The target is a signal transduction histidine kinase from Bradyrhizobium sp., or possibly one domain of it. The site lies mostly on beta strands, with loops and a little helix contributing.

Target sequence: MLVESVRDYAIFTMDRDGIITSWPAGAAAVFGWSEGEILGRSVDTTFVPEDVASGEPQKERERALLQGIAPNVREHLRKDGSRIFIHGSTQPLAGSGGIREFIKIGQDVTDPAGTAGLGRE

Starting nanobody (VHH): EVQLVESGGGVVQPGGSLRLSCAASGSISSILFMAWYRQAPGKQRELVALIISEDSTFSADSVKGRFTISRVNAKDTVYLQMNSLRPEDTALYYCYMYERRGGRSPEYWGQGTLVTVSS

Predicted structure:
């Protein structure tokens, strides 16, 4: 049912510069970008413009490196320009030569009435 | 062709426990993460828990504190320990594994194991 789609989880990876490196079907369902459209693009495209302007995408990766996990509780932007509220986290992903990527896990908690879901009811 | 085989589903009373397991029928060389999803009748499939490594897991808020995901090192096997089960946990539970490859990265799904929580 179309109404139920707003509760999907997005799970995807990005490199140290925020370039998206994997995009499973759940991420496509949440953000509206297909894998072919978004692989190799900056994760900034999923943030709202004001957060990009403040440097939040890079700050999130920096916190994840320093603290092992960074909360990700904020509005994000779908391909169609609509805003969604994501509740999740970003963690470093160790490779054979050290930390090379991050994994982001986020639940779309947007209220169906079009207002960002703040987790208060 | 690699197939995921779930087991451990069944009928249990509220407050009971079940342990789901999932194993790949062949080798998957570069699993990035493993997960359990569930789908109740008429609902979307939702993530229940995800594991990257023994020290790196995630659980949905609805099951946090009740369900624990784990994996066996050196094997493509993942478990879901489900405690304090509730009627709303009734669903078909799917195993999922994501393989990192150069090029397209396969997503593997099991056929599902049914968990029914009822008195």
């Amino acid at each position: 049912m179309l109404v139920e789609s707003v509760r999907d989880y997005a799970i995807f990876t990005m490199d140290r510069d925020g370039i998206i490196t994997s995009w499973p079907a759940g991420a496509a369902a949440v953000f509206g970008w297909s894998e072919g459209e978004i692989l190799g693009r900056s994760v900034d495209t999923t943030f709202v413009p004001e957060d990009v302007a403040s440097g939040e995408p890079q700050k999130e990766r920096e916190r994840a490196l320093l603290q092992g996990i960074a909360p990700n509780v904020r509005e994000h932007l779908r391909k169609d320009g609509s805003r969604i509220f994501i509740h999740g986290s970003t963690q470093p992903l160790a490779g054979s030569g050290g930390i090379r990527e991050f994994i982001k896990i986020g639940q779309d908690v947007t209220d169906p009435a079009g207002t960002a879901g703040l987790g208060r009811e | 062709e690699v197939q995921l085989v779930e087991s451990g589903g069944g009928v249990v009373q509220p407050g009971g426990s079940l342990r789901l397991s999932c194993a790949a029928s062949g080798s998957i060389s570069s699993i990035l993460f493993m997960a359990w999803y569930r789908q109740a009748p008429g609902k979307q499939r939702e993530l229940v828990a995800l594991i990257i490594s023994e020290d790196s897991t995630f659980s949905a808020d609805s099951v946090k504190g009740r369900f624990t995901i784990s994996r066996v090192n050196a094997k493509d096997t993942v478990y879901l320990q489900m405690n304090s089960l509730r009627p709303e946990d009734t669903a078909l539970y799917y195993c999922y594994m994501y393989e990192r490859r150069g090029g397209r990265s396969p997503e593997y799904w099991g056929q599902g194991t049914l968990v029914t929580v009822s008195s």

The structures here are computed, and so is every verdict on binding; nothing is measured. Numbering runs sequentially along each chain rather than by an antibody scheme. The site includes the target's hydrophobic Y9, I11, P24, L93, I103 and I105, along with polar T13, S22 and E101. Each step modifies the incumbent, meaning the best design so far.

Consider L to G at position 32, in CDR1. Predicted affinity falls, and the starting design stays. The leucine brushes the target's T13, S22 and L93, while glycine keeps only a faint contact with L93. The pose shifts, bringing binder A60 and D61 against target Y9 and taking binder Y98 off target P24. A more flexible loop may be responsible.

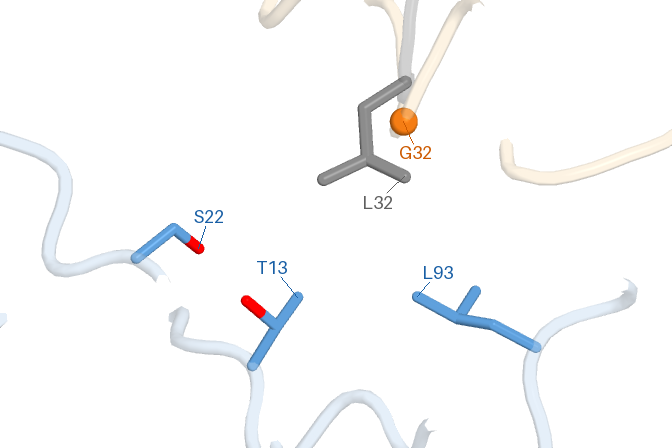
L to G at position 32 near target T13, S22 and L93, with the old side chain gray, the new residue orange and target residues blue. Here and below, any dashes link polar atoms that lie close in one sampled model; some don't hold up in repeat predictions, and the text doesn't count them.

Introduced together, L to I at position 32, E to T at position 54 and S to T at position 105 improve predicted affinity, making this the incumbent. The new contacts are all light: I32 grazes target T13, S22 and I103, T54 in CDR2 reaches target P92 and A94, and T105 in CDR3 approaches target S22 and E35. Binder Y98 also gains a hydrogen bond to the backbone of target W23. No single change can take the credit.

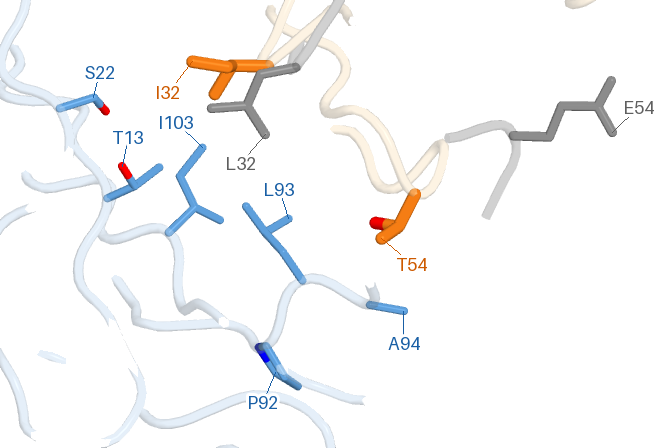
L to I at position 32 and E to T at position 54, with target T13, S22, P92, L93, A94 and I103.

As for F to S at position 33, the nanobody is expected to bind far worse. This CDR1 ring rests on target I11, and with serine no reliable pose emerges. A small hydroxyl side chain is presumably a poor cover for that hydrophobic surface.

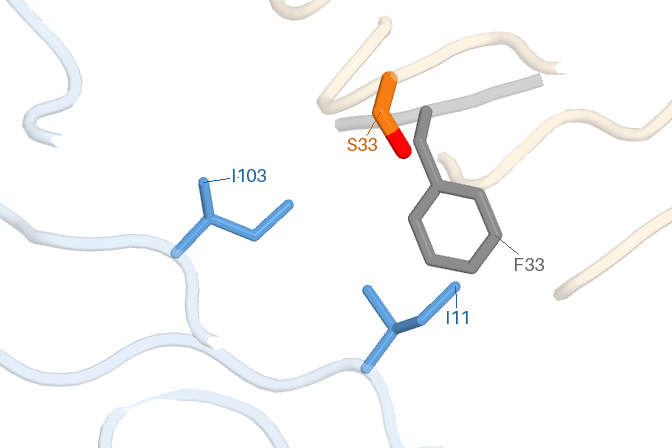
F to S at position 33, with target I11 and I103.

Next is Y to L at position 98, in CDR3, and its computed consequence is a gain, so it is carried forward. Tyrosine lies against target S22 and P24 and hydrogen bonds to the W23 backbone, whereas leucine keeps just the P24 packing. Meanwhile binder F33 picks up target I103, and binder I52 picks up target L93. The smaller side chain may let these other hydrophobic residues seat better.

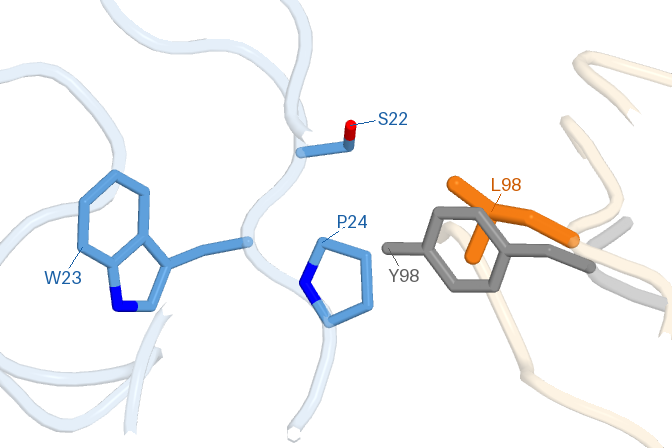
Y to L at position 98, with target S22, W23 and P24.

Consider I to T at position 52, T to E at position 54, F to H at position 58 and T to S at position 105. Predicted affinity rises, and the whole set enters the incumbent. In CDR2, T52 keeps target I103 but gives up L93. E54 lies against target L93, as threonine does by this stage, and adds a hydrogen bond to the A94 backbone. H58 preserves the ring contact with target Y9 while adding a hydrogen bond to it and packing with I105. S105 sits more loosely on target S22, and binder R100 recovers a hydrogen bond to target T13 lost in the previous step. The added hydrogen bonds are a plausible explanation, though none is isolated.

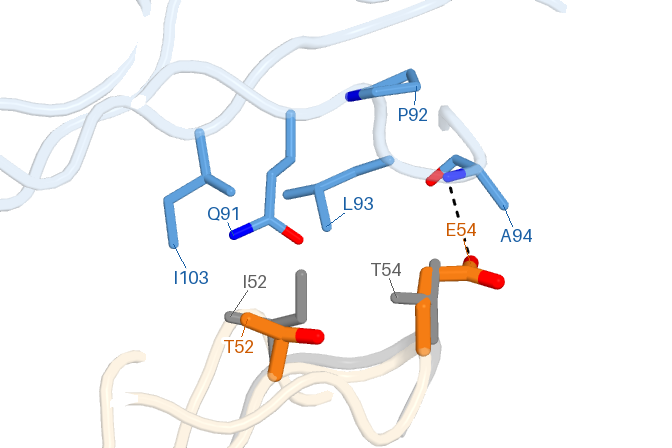
T to E at position 54 and I to T at position 52, with target Q91, P92, L93, A94 and I103.

Introduced alone, S to T at position 105 leaves predicted affinity about the same, so serine stays. Serine skims target T21 and S22, and threonine's extra methyl makes firmer contact with S22 to no evident benefit. This suggests that the previous gain comes from the CDR2 changes.

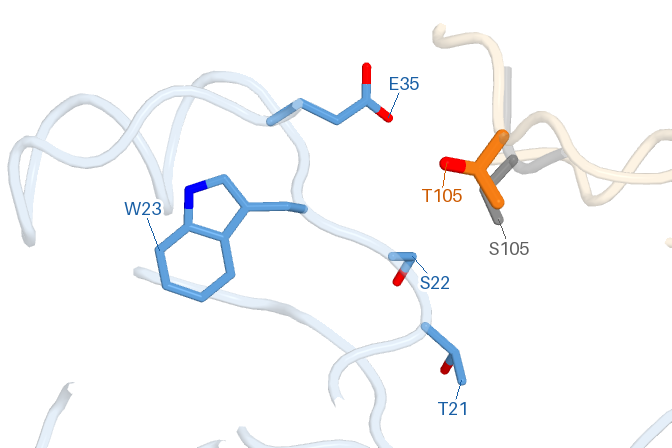
S to T at position 105, with target T21, S22, W23 and E35.

As for I to L at position 32, the modelled binder does about as well as before, and the incumbent keeps isoleucine. Both isomers lightly touch target T13 and L93, with leucine trading I103 for S22 and E101. Binder R100 loses its hydrogen bond to target T13, apparently at little cost.

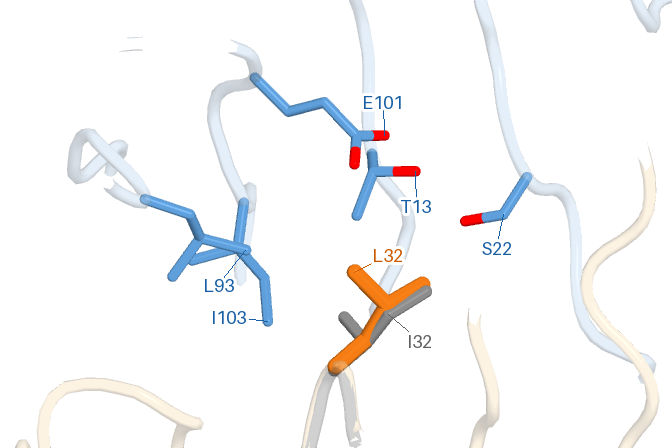
I to L at position 32, with target T13, S22, L93, E101 and I103.

For I to S at position 32, the computed result is a large loss. Serine still grazes target T13 and L93, but binder L98 moves from target P24 to S22, and binder R100 loses its hydrogen bonds to target T13 and the T21 backbone. The aliphatic side chain may matter mainly as a support for CDR3.

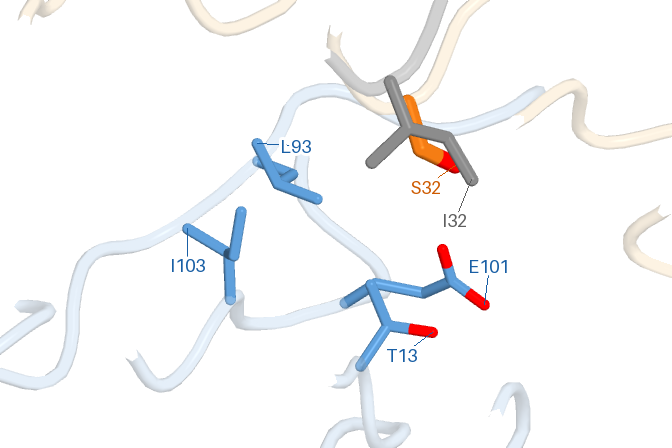
I to S at position 32, with target T13, L93, E101 and I103.

Consider L back to Y at position 98. Relative to the incumbent, predicted affinity drops sharply. Tyrosine keeps target P24 and regains both the S22 packing and the hydrogen bond to the W23 backbone. The contacts alone do not explain the loss, but it agrees with the earlier preference for leucine.

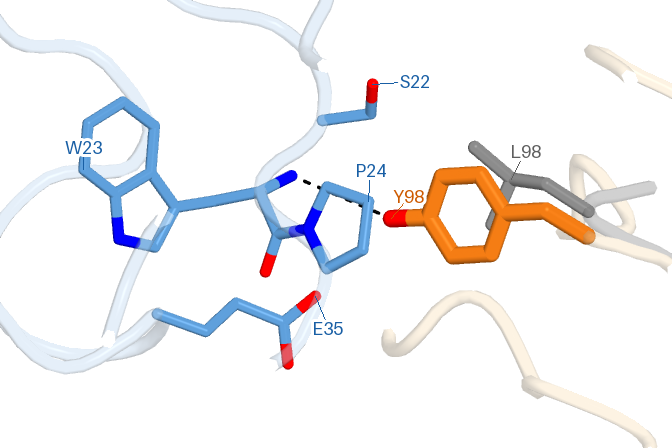
L to Y at position 98, with target S22, W23, P24 and E35.

Put into the incumbent, L to F at position 98 badly compromises modelled affinity. Like tyrosine, phenylalanine covers target S22 as well as P24. Binder E107 gains packing with target A25, while binder R100 loses its bond to the backbone of target T21. Since both rings fare poorly, aromatic bulk is a likelier problem than tyrosine's hydroxyl.

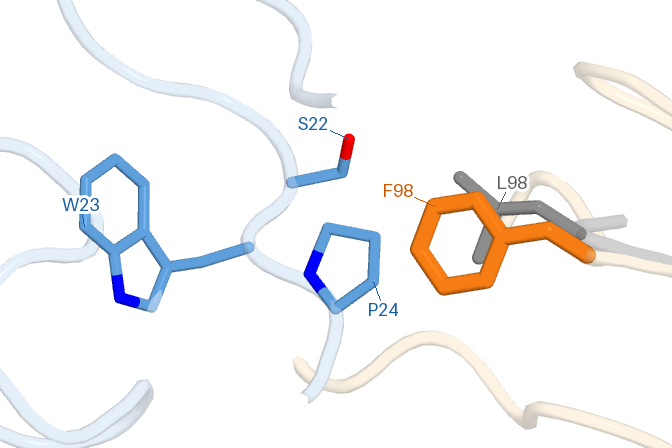
L to F at position 98, with target S22, W23 and P24.

As for I to F at position 32, predicted binding ends up much weaker. The ring presses on target T13, S22 and E101, replacing isoleucine's light contacts, and binder R104 gains a salt bridge to target E35. However, binder R100 loses its bonds to target T13 and the T21 backbone, perhaps because the ring crowds the surface it uses.

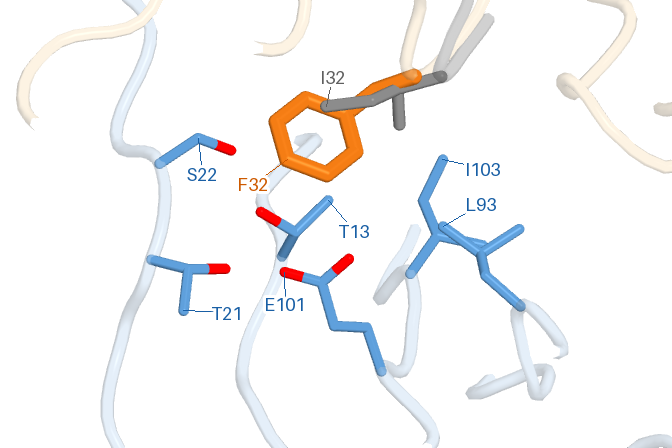
I to F at position 32, with target T13, T21, S22, L93, E101 and I103.

The next step combines I to V at position 32, S to G at position 53, E to R at position 54 and R to K at position 100, for a large predicted loss. Lysine keeps the salt bridge to target E101 but lacks the hydrogen bonds that arginine's broad guanidinium makes to T13 and T21. R54 rests on target A94 without the backbone bond or the L93 packing, while V32 and G53 shed light contacts. Any of these could contribute.

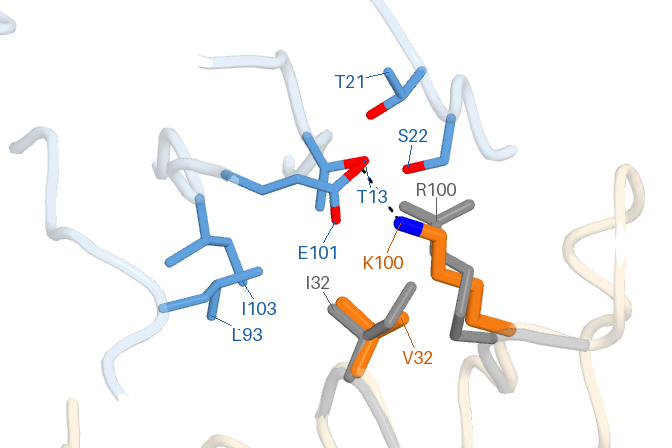
R to K at position 100 and I to V at position 32, with target T13, T21, S22, L93, E101 and I103.

Consider H to V at position 58, S to T at position 59 and L to D at position 98. Computed affinity is far lower. V58 retains target I105, but neither it nor T59 holds on to target Y9. D98 only skims target S22 and P24, putting a charge where leucine covers a nonpolar proline ring. Both regions are suspects, and this step cannot separate them.

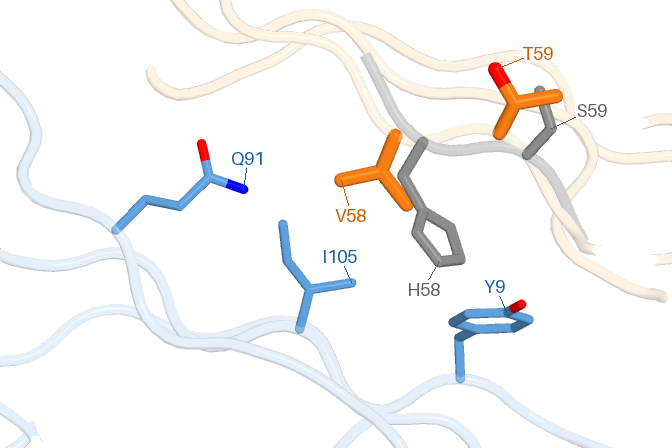
H to V at position 58 and S to T at position 59, with target Y9, Q91 and I105.

Introduced as a set, T to S at position 52, S to R at position 53, H to Y at position 58 and Y to K at position 96 greatly reduce predicted affinity. In a shifted pose, S52 loses target I103, and Y58 keeps target I105 but loses Y9. R53 merely brushes target L93 through G95, and K96 loses tyrosine's light touch on target P24. Weaker CDR2 packing is one possible cause.

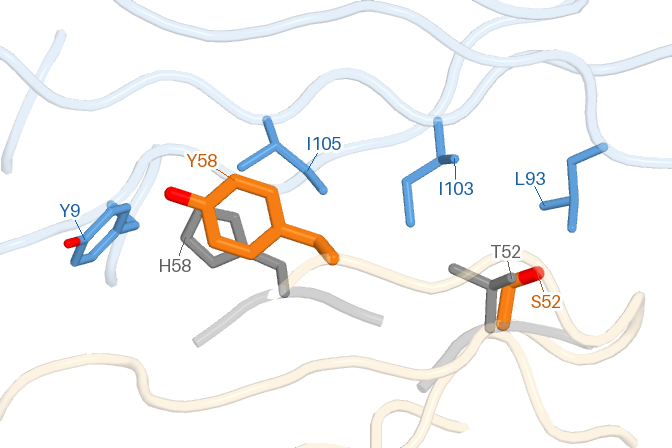
H to Y at position 58 and T to S at position 52, with target Y9, L93, I103 and I105.

As for T to I at position 52, S to N at position 56, H to F at position 58 and S to N at position 105, the design is expected to bind far worse. I52 still meets target I103, N56 preserves a hydrogen bond to target Q91, and N105 gains one to target S22. F58 packs as histidine does but cannot hydrogen bond to target Y9 through its ring. Elsewhere, binder E54 loses target L93 and A94, binder L98 leaves target P24, and binder E107 nears the like charge of target E35. The damage may be spread across the interface.

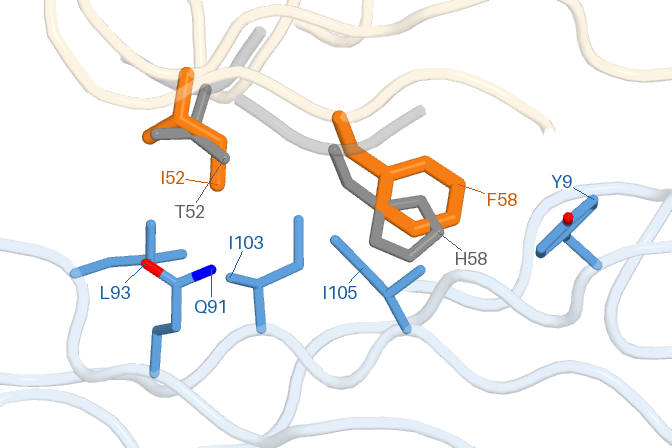
H to F at position 58 and T to I at position 52, with target Y9, Q91, L93, I103 and I105.

With I to V at position 32, T to I at position 52, E to S at position 54 and S to R at position 105, the modelled consequence is a steep loss. V32 keeps its light contacts, I52 adds target Q91, and R105 forms a salt bridge with target E101. But S54 has no steady contact, binder H58 leaves target I105, and binder R100 loses its bonds to target T13 and the T21 backbone. The arginines may be competing near target E101, though that is not tested separately.

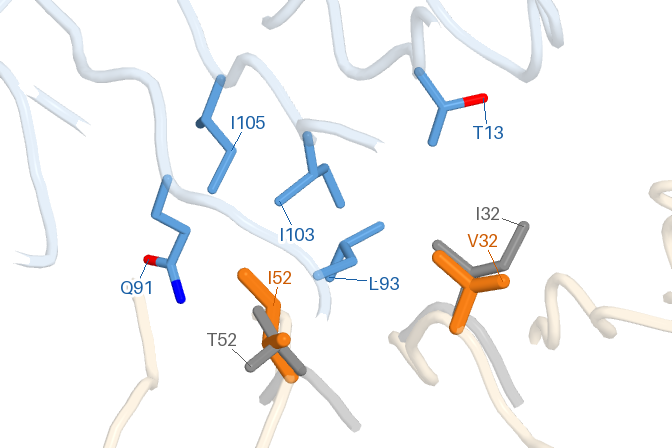
T to I at position 52 and I to V at position 32, with target T13, Q91, L93, I103 and I105.

Consider L to F at position 50, in CDR2. Predicted affinity goes down. Leucine spans target I11 and I105, while phenylalanine holds only I105. The pose shifts, and despite some new contacts, binder T52 loses target I103 and binder H58 loses target I105. The ring seems too bulky for this spot.

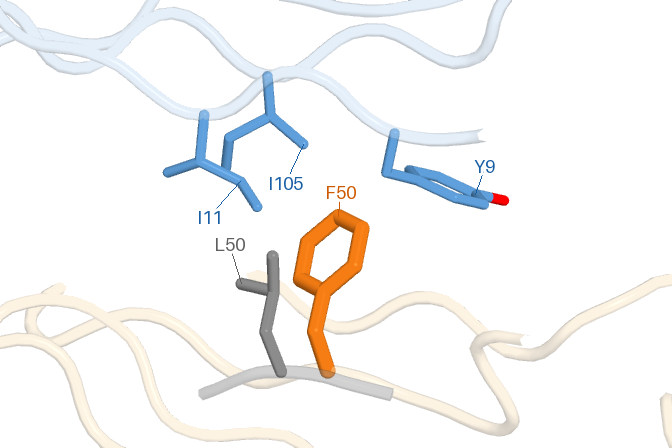
L to F at position 50, with target Y9, I11 and I105.

Introduced at the start of CDR3, Y to W at position 96 gives a much lower computed affinity. Tryptophan turns a light touch on target P24 into real packing, but the binder shifts, separating its L50, T52 and E54 from target I105, I103 and L93, respectively. The local gain appears to cost CDR2 its fit.

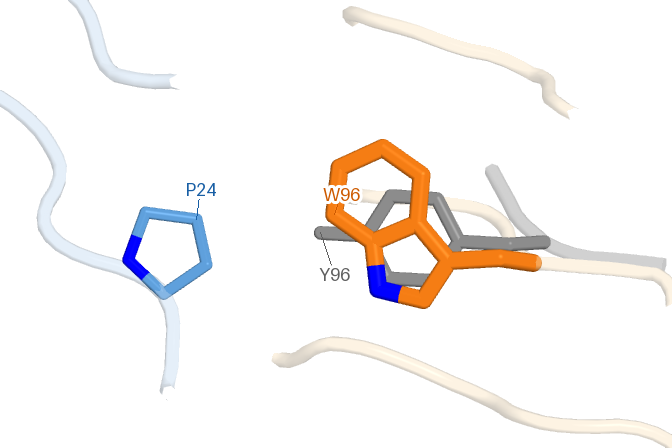
Y to W at position 96, with target P24.

As for F to N at position 33, predicted binding is far worse. Phenylalanine covers target I11 and I103, whereas asparagine, in a different pose altogether, meets target I19 and hydrogen bonds to the G40 backbone. Together with the serine result, this suggests that the ring anchors the pose.

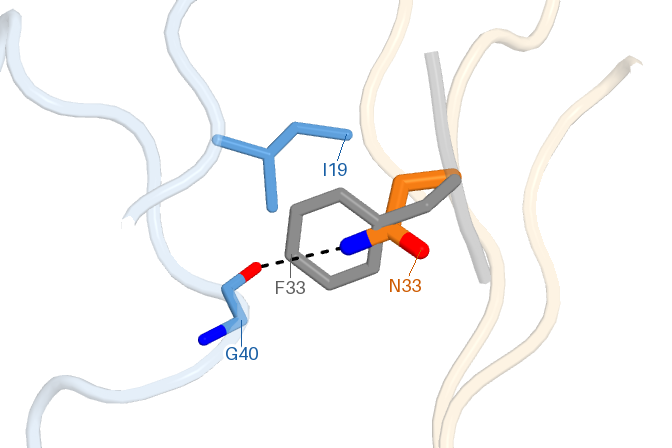
F to N at position 33, with the old binder laid onto the new pose beside target I19 and G40.

The best design overall is the incumbent from the fifth step, which has a confidently modelled interface and is predicted to bind far better than the start. Its net changes are L to I at position 32, I to T at position 52, F to H at position 58 and Y to L at position 98.

Final sequence: EVQLVESGGGVVQPGGSLRLSCAASGSISSIIFMAWYRQAPGKQRELVALITSEDSTHSADSVKGRFTISRVNAKDTVYLQMNSLRPEDTALYYCYMLERRGGRSPEYWGQGTLVTVSS

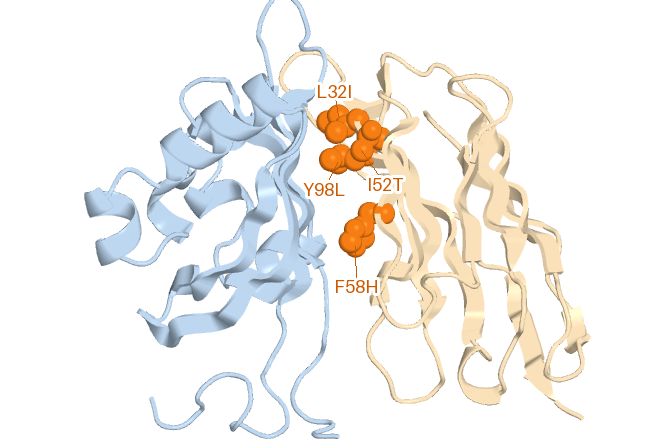
The whole final complex, with the target pale blue, the binder pale orange and side chains that differ from the start as orange spheres.

The predictions favor a hydrophobic center in which binder F33, framework L47 and L50 cover the target's Y9, I11, I103 and I105. Around it they favor side chains that both pack and hydrogen bond, with H58 on target Y9 and E54 on target L93 and A94. T52 sits against target I103, S56 bonds to target Q91, and R100 links target T13, T21 and E101. The evidence for these surrounding positions comes only from combined changes.

Single changes give firmer guidance. The predictions favor isoleucine or leucine at binder position 32, and leucine at 98, which shares target P24 with binder E107. Position 105 accepts serine or threonine. They disfavor small polar residues at 33, glycine, serine or phenylalanine at 32, and added aromatic bulk at 50, 96 or 98, even where the larger side chain makes more contact of its own.